Engineer: The target is a C2 domain-containing protein from Malpighiales, and the sequence may cover only one domain of it. The binder is an 84-residue minibinder.
Target sequence: MDCELQRTIKKKRISKDKDYDIDLLVSIHDADGLDNPTRYPSIKARIYRVVFWVHPNDAYATDVVAGLPNPAWNIMKHIIKLDQSKNFRFLFVEVLRAGPPGFAPDPGTSTGMTLVGRVRIPLPKVSEQKGGRYGLVRLEGDGYRAEGHISVTLEMIKKEKKKMKEDHYV
Starting binder: MSDFIIPKEEVDIALESEDGSEFMQHVFDFLAYVDEGEEKAAKKAFKILKKLLKKYKKKKKKVKDKKEKKAYKAQIKILKRILK

Computed backbone of the complex, before any changes:
Amino acid sequence: MDCELQRTIKKKRISKDKDYDIDLLVSIHDADGLDNPTRYPSIKARIYRVVFWVHPNDAYATDVVAGLPNPAWNIMKHIIKLDQSKNFRFLFVEVLRAGPPGFAPDPGTSTGMTLVGRVRIPLPKVSEQKGGRYGLVRLEGDGYRAEGHISVTLEMIKKEKKKMKEDHYV
Amino acid sequence: MSDFIIPKEEVDIALESEDGSEFMQHVFDFLAYVDEGEEKAAKKAFKILKKLLKKYKKKKKKVKDKKEKKAYKAQIKILKRILK
């Protein structure tokens, strides 16, 4: 599989519609039901971050936020530009907790983070907005457990292609 | 509080049908609502899962592909355990 991918890129579909950009607006509001204190009483640092992506090479991360009792990141309408040549079906979302100090896999990495729960959310249709509470999944031993919910709003926006997009040049 | 853990291999098999991801989302939404004590949401999710159980029993009988039939068997097994 050497140069065949580039030749495939040259075989684009014929588009008769306006040449539109597609933006996914991602809002990450809050989560609840994380690290149930009755089930996990030994967890001391309840500080959480969300990592989310559509394409695995373009992951986005929130700041860490304390979960006392429920973390709220309140990320509003983060823009992910979608490549129309790809068949994207899901937003992948992971909730991570700050790990104990003193373990770093490699030099120069941040403090280790523990995966608490994850979910993949179907993308809305073009020009559609979808919000809700999505159940997270936690890996535990040889199985999966339900791990609360994360509140997310997604919006697909069709934008006209403009050579000098005003929002990006100012 | 729900103590239900679904074995990883059952989830992996259940994910192999066309709607396996959506199915597992419904499962974990239900279990989370039960764990959180959200009775109204849990009842709504329960009804969805009951409909899926009937649907998958029919689909299992009709499908010829071995991989997809195995996925429906896993989904039915999961549903029978959590809907008790």
What does the binding site look like?

Analyst: It is mostly strand surface with a few loops. Target residues Phe90, Val119, Ile121, Pro122, Val137 and Tyr144 offer greasy or aromatic surface. Arg39, Arg120, Arg133 and Arg145 bring positive charge, Asp32 adds a negative one, and Gly135, Gly143 and Gly148 have no side chains to fill space. The structures and the effects we discuss are all computed, scored at the interface by a prediction model, and no experiment has confirmed them.

Engineer: How does the starting binder sit there?

Analyst: Its N-terminal loop and helix 1 run along Gly143, Tyr144 and Arg145, with Val11 against Tyr144. Helix 2 does much of the rest: Phe28 lies over Val137 and Tyr144, Ala32 meets Gly148, and Glu36 forms a salt bridge with Arg133.

Engineer: Step 1 puts asparagine in place of Asp29, on helix 2. What does that do?

Analyst: The predicted effect is positive, so this becomes the incumbent. Asp29 hydrogen-bonds to the backbone of target Gly135; Asn29 hydrogen-bonds to His149 instead. The mutation also removes a negative charge, which may contribute.

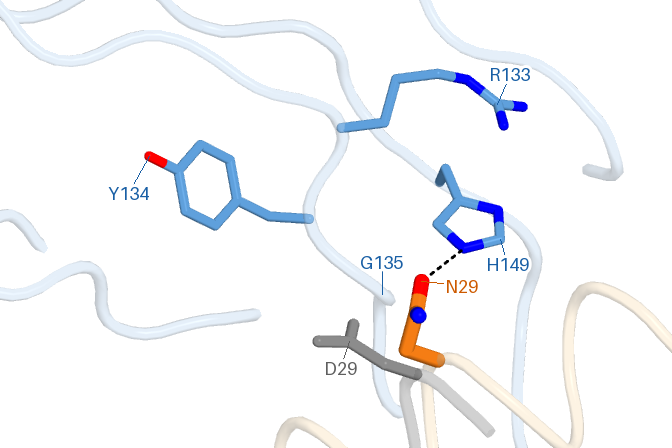
Asparagine in place of Asp29, with target residues Arg133, Tyr134, Gly135 and His149; the old side chain is gray, the new one orange and the target blue. In every panel, a dashed line is a polar contact in that particular model; the text counts only contacts that most of the models share.

Engineer: Step 2 stays on helix 2, with asparagine in place of Gln25. Same amide, shorter side chain. Does it matter?

Analyst: Yes, it is predicted to stabilize the complex, and it replaces the incumbent. In the previous model Gln25 makes only slight contact with the target. Asn25 hydrogen-bonds to the backbone of Arg120 and rests against Tyr134. Nearby, Ser21 and Glu22 now touch Pro122, and Phe28 reaches Gly135. The shorter amide probably suits this spot better.

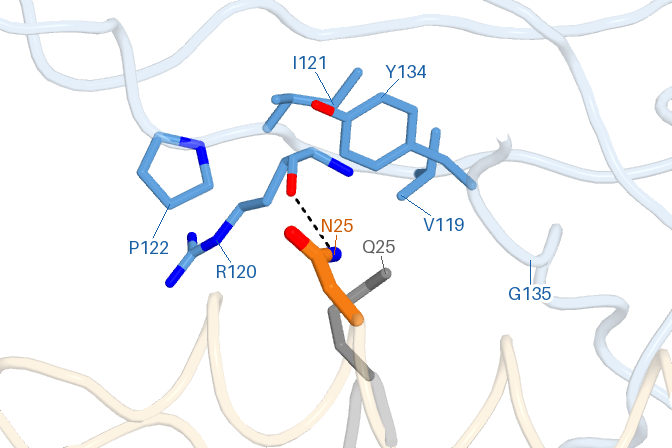
Asparagine in place of Gln25, near target residues Val119, Arg120, Ile121, Pro122, Tyr134 and Gly135.

Engineer: Step 3 moves to the N-terminal loop: alanine in place of Ser2.

Analyst: That is predicted to be neutral, and the incumbent stays. The backbone hydrogen bond from Ser2 to Arg39 is gone, leaving Ala2 with only a slight touch. This contact seems to carry little predicted weight.

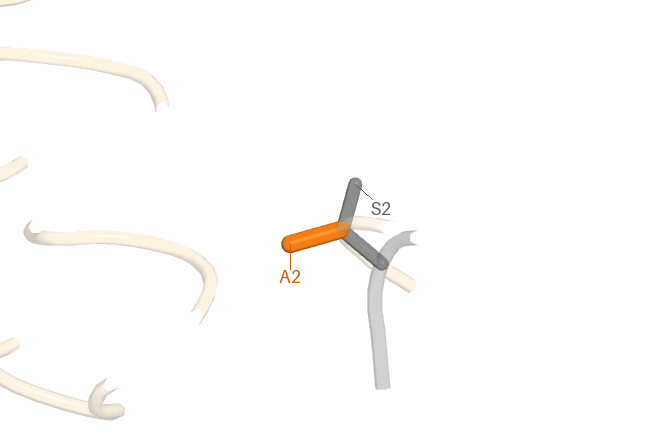
Alanine in place of Ser2; no target residue is close enough to be drawn.

Engineer: In step 4, phenylalanine takes the place of Val11 on helix 1, facing Tyr144. How does the larger aromatic do?

Analyst: The predicted effect is negative, so the mutation is dropped. Phe11 still packs against Tyr144, and Met24 gains contact with Val119 and Arg120, but Ser21 leaves Phe90 and Glu22 leaves Pro122. These mixed changes don't clearly explain the result.

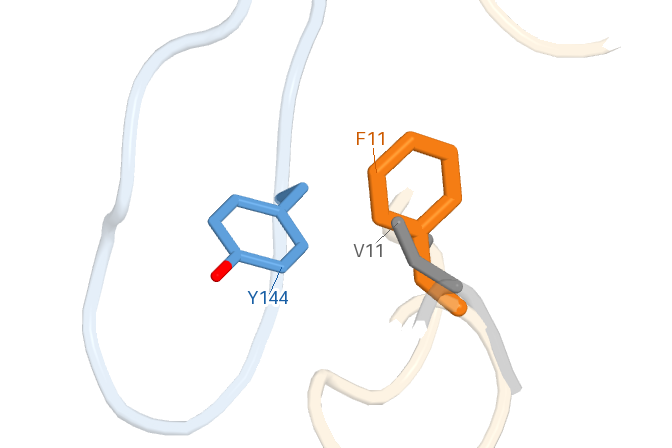
Phenylalanine in place of Val11, against target residue Tyr144.

Engineer: Step 5 returns to position 25, with serine in place of Asn25.

Analyst: It is predicted to destabilize the complex, by a large margin, and the incumbent holds. The hydrogen bond to the Arg120 backbone disappears and little contact with Tyr134 survives. Ser21 and Glu22 also lose Pro122, and Phe28 loses Gly135. Serine is probably too small to replace the amide here.

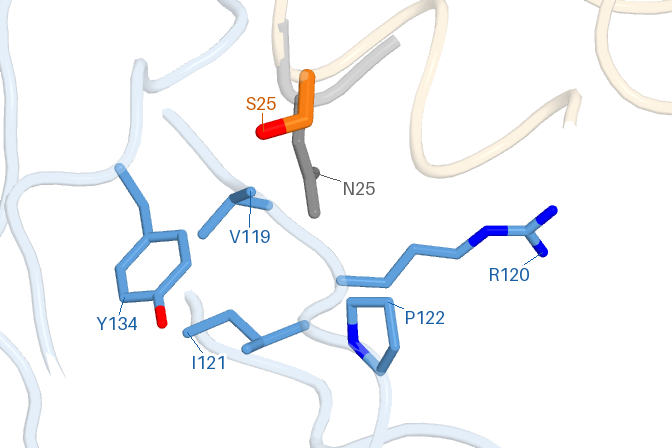
Serine in place of Asn25, with target residues Val119, Arg120, Ile121, Pro122 and Tyr134.

Engineer: Step 6 tries phenylalanine in place of Ile5, in the loop beside Gly143 and Arg145.

Analyst: The complex is predicted to be less stable, and the mutation is not kept. Phe5 touches the same two target residues as Ile5, so the local contacts don't account for the drop. The only listed loss is remote, between Glu22 and Pro122.

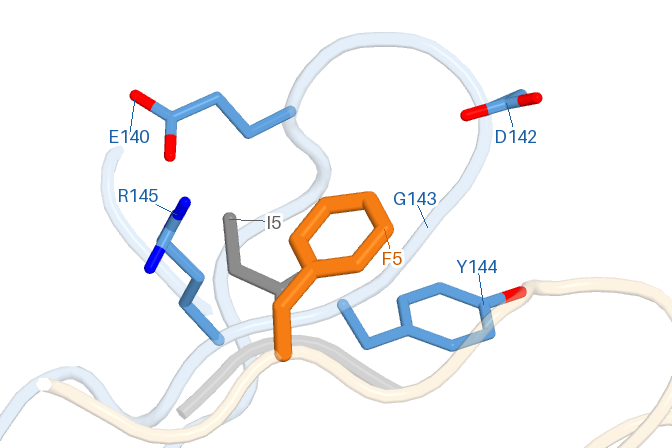
Phenylalanine in place of Ile5, near target residues Glu140, Asp142, Gly143, Tyr144 and Arg145.

Engineer: Step 7 has two mutations: glutamate in place of Asp3 in the loop, and glutamine in place of Tyr33 on helix 2.

Analyst: Together they have a strongly negative predicted effect, so neither is carried forward. In the incumbent, Asp3 forms a salt bridge with Arg145; Glu3 has only slight contact with Arg39. Tyr33 hydrogen-bonds to Arg133 and packs on Arg133 and His149, whereas Gln33 keeps only His149. Contacts from Ser21, Phe28 and Asn29 are lost too. The pair can't be separated, so the blame stays shared.

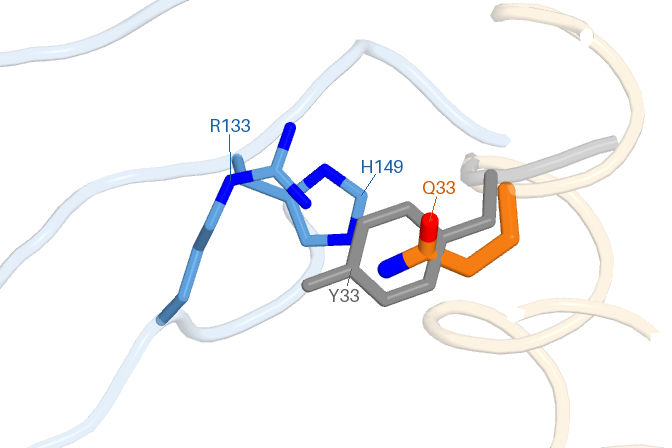
Glutamine in place of Tyr33, with target residues Arg133 and His149.

Engineer: Step 8 is also a pair, both on helix 1: phenylalanine in place of Val11 again, now with aspartate in place of Leu15.

Analyst: This time the predicted effect is positive, and the pair becomes the incumbent. Phe11 packs on Val137 as well as Tyr144. Leu15 hardly meets Arg120, while Asp15 forms a salt bridge with it, a pairing of opposite charges. Some contacts of Ile5 and Ser21 are lost. Phe11 alone scored worse in step 4, so the gain depends on Asp15 being present, but Asp15 has not been tried without Phe11.

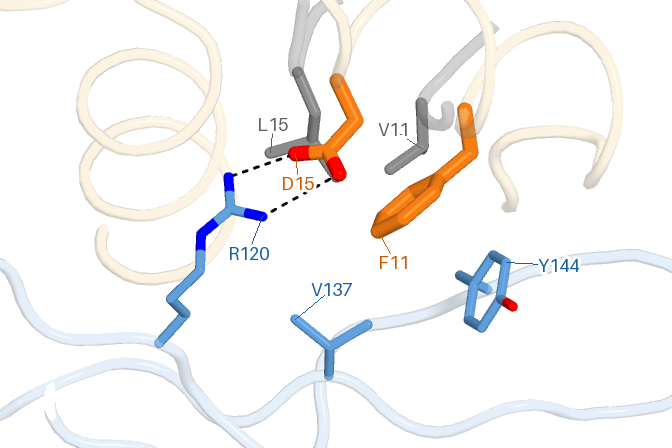
Phenylalanine in place of Val11 and aspartate in place of Leu15, with target residues Arg120, Val137 and Tyr144.

Engineer: Step 9 puts aspartate in place of Asn25, nearly the same size but charged.

Analyst: It is predicted to destabilize the complex, and Asn25 stays. The hydrogen bond to the Arg120 backbone is lost, and Asp25 only grazes Val119, Arg120 and Pro122. Similar size evidently isn't enough; the neutral amide appears to matter.

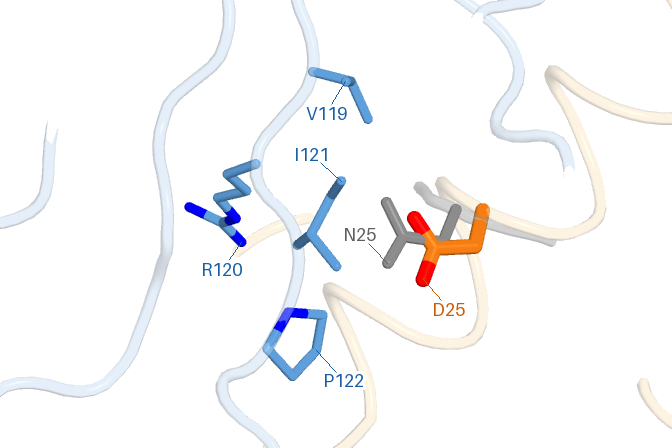
Aspartate in place of Asn25, near target residues Val119, Arg120, Ile121 and Pro122.

Engineer: Step 10 places leucine in place of Ala32, where helix 2 meets Gly148 and His149.

Analyst: The predicted effect is strongly negative, and the incumbent is unchanged. The model no longer places the binder with confidence, so Leu32 has no contacts worth interpreting. The likely reason is bulk: leucine may need more room than this close approach allows.

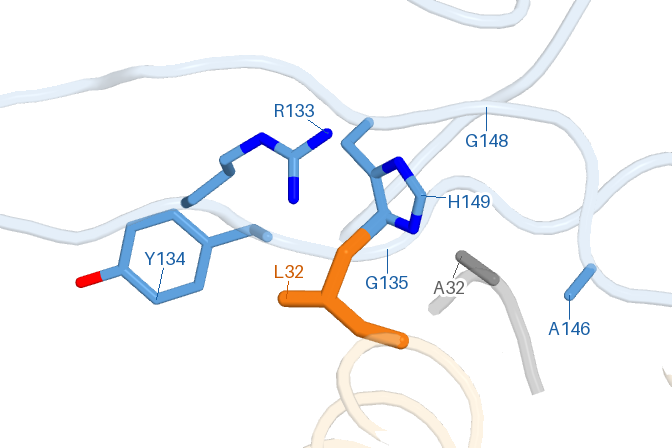
Leucine in place of Ala32, with target residues Arg133, Tyr134, Gly135, Ala146, Gly148 and His149.

Engineer: Step 11 takes the side chain away at position 29: glycine in place of Asn29.

Analyst: No real change is predicted, and Asn29 remains. The side-chain hydrogen bond to His149 goes, but the backbone one persists. Phe28 loses Gly135. The amide therefore seems dispensable, which suggests that step 1 may have gained more from removing the acid than from adding that bond.

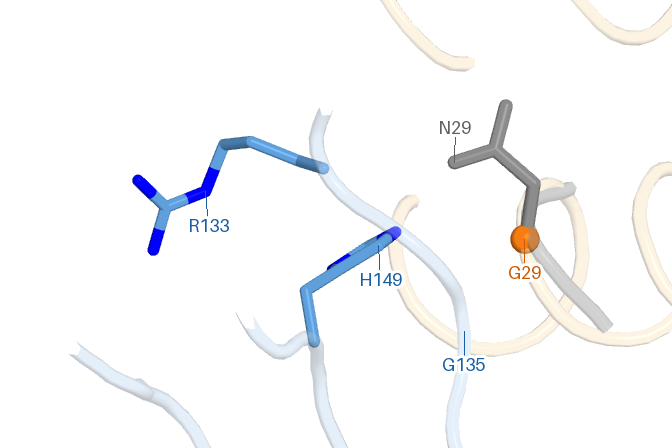
Glycine in place of Asn29, with target residues Arg133, Gly135 and His149.

Engineer: Step 12 swaps the new acid on helix 1: glutamine in place of Asp15.

Analyst: The prediction barely moves, so Asp15 stays. Gln15 gives up the salt bridge but packs on Arg120, while Ser21 regains a hydrogen bond to Arg120 and contact with Pro122. Those contacts may offset the lost charge pairing.

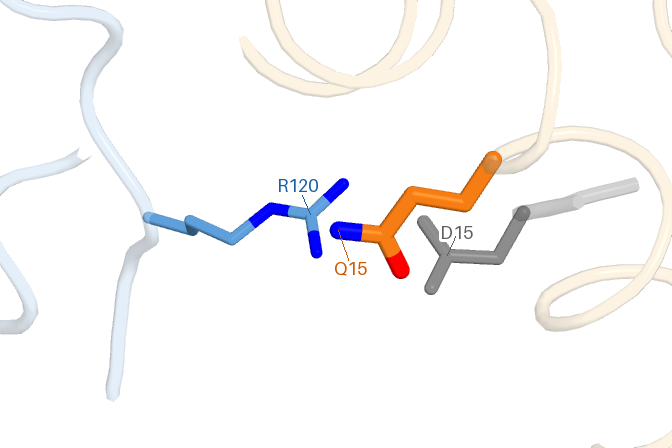
Glutamine in place of Asp15, beside target residue Arg120.

Engineer: Step 13 combines tryptophan in place of Asp15 with serine in place of Tyr33.

Analyst: The pair comes out level with the incumbent, which is retained. Trp15 packs on Arg120 and makes a backbone hydrogen bond to it. Ser33 loses the contacts with Arg133 and keeps little of His149. Ser21 and Asn25 gain contacts; Phe28 loses Tyr144. One mutation could be masking the other, so neither is shown to be harmless alone.

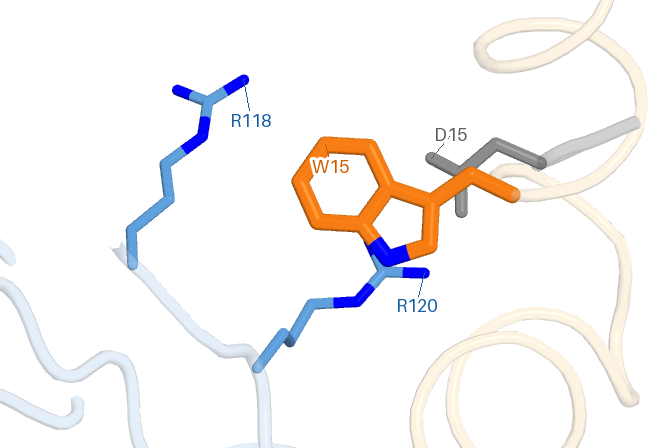
Tryptophan in place of Asp15, near target residues Arg118 and Arg120.

Engineer: Step 14 tests asparagine in place of Asp35 on helix 2.

Analyst: The effect is predicted to be negligible, and the incumbent stands. Asp35 has a salt bridge with Arg39 in the starting model, but only slight contact with Asn36 and Arg39 in the incumbent. Asn35 just brushes Ala146, so little is at stake.

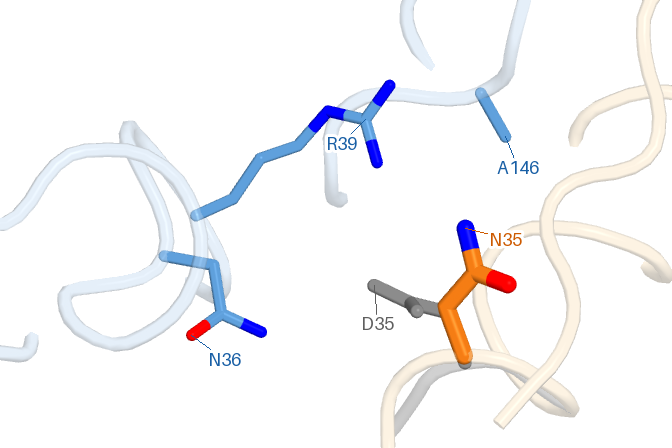
Asparagine in place of Asp35, with target residues Asn36, Arg39 and Ala146.

Engineer: And step 15, glycine in place of Ala32?

Analyst: Stability is predicted to hold steady, so Ala32 is kept. Gly32 has less contact with the target, but Ser21 again reaches Arg120 and Pro122, and Glu36 touches Gly33. Smaller is tolerated here, in contrast to leucine.

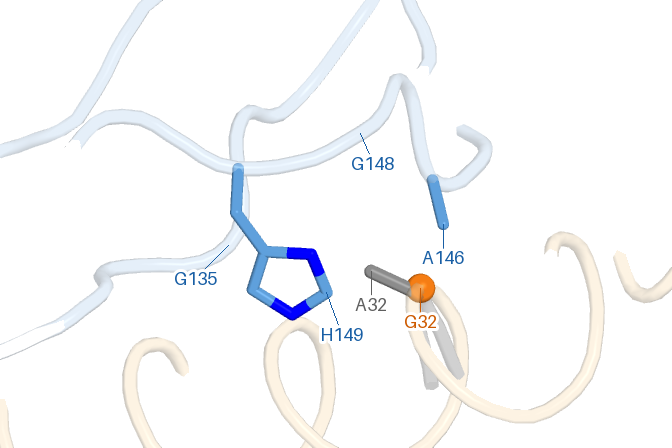
Glycine in place of Ala32, with target residues Gly135, Ala146, Gly148 and His149.

Engineer: Which design is best overall?

Analyst: The incumbent from step 8. It carries Phe11, Asp15, Asn25 and Asn29, and its predicted improvement over the start is large.
Final binder: MSDFIIPKEEFDIADESEDGSEFMNHVFNFLAYVDEGEEKAAKKAFKILKKLLKKYKKKKKKVKDKKEKKAYKAQIKILKRILK

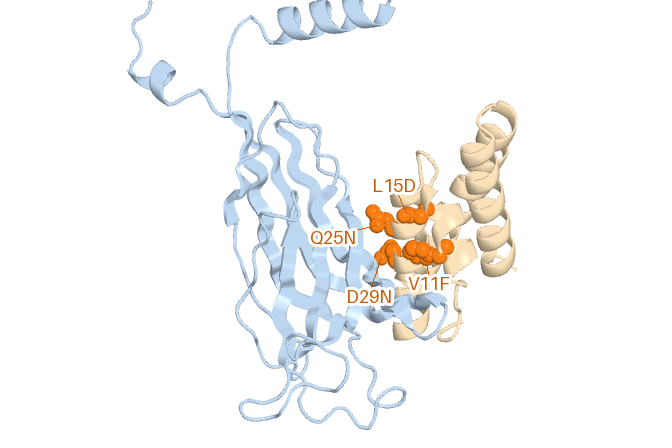
The whole final complex, target pale blue and binder pale orange, with the side chains that differ from the start as orange spheres.

Engineer: So what does this target want from a binder?

Analyst: The predictions favor a helix 2 that lies close to the strands. Position 25 wants asparagine, whose amide reaches the Arg120 backbone; glutamine, serine and aspartate all fare worse. Position 32 wants alanine or glycine, and leucine is one to avoid. Position 29 does better with asparagine or glycine than with aspartate.

On helix 1, position 15 faces Arg120 and accepts aspartate or glutamine; tryptophan is seen only alongside a second mutation. Phenylalanine at position 11 is favored with Asp15, not with Leu15. In the loop, position 5 prefers isoleucine to phenylalanine.

Asp3 and Tyr33 are worth keeping as a cautious choice, since changing both together is costly, though the data don't say which matters. Positions 2 and 35 look permissive to the single changes tried. Phe28 and Glu36 make broad contacts with the site, but neither has been varied, so their importance is still only an inference.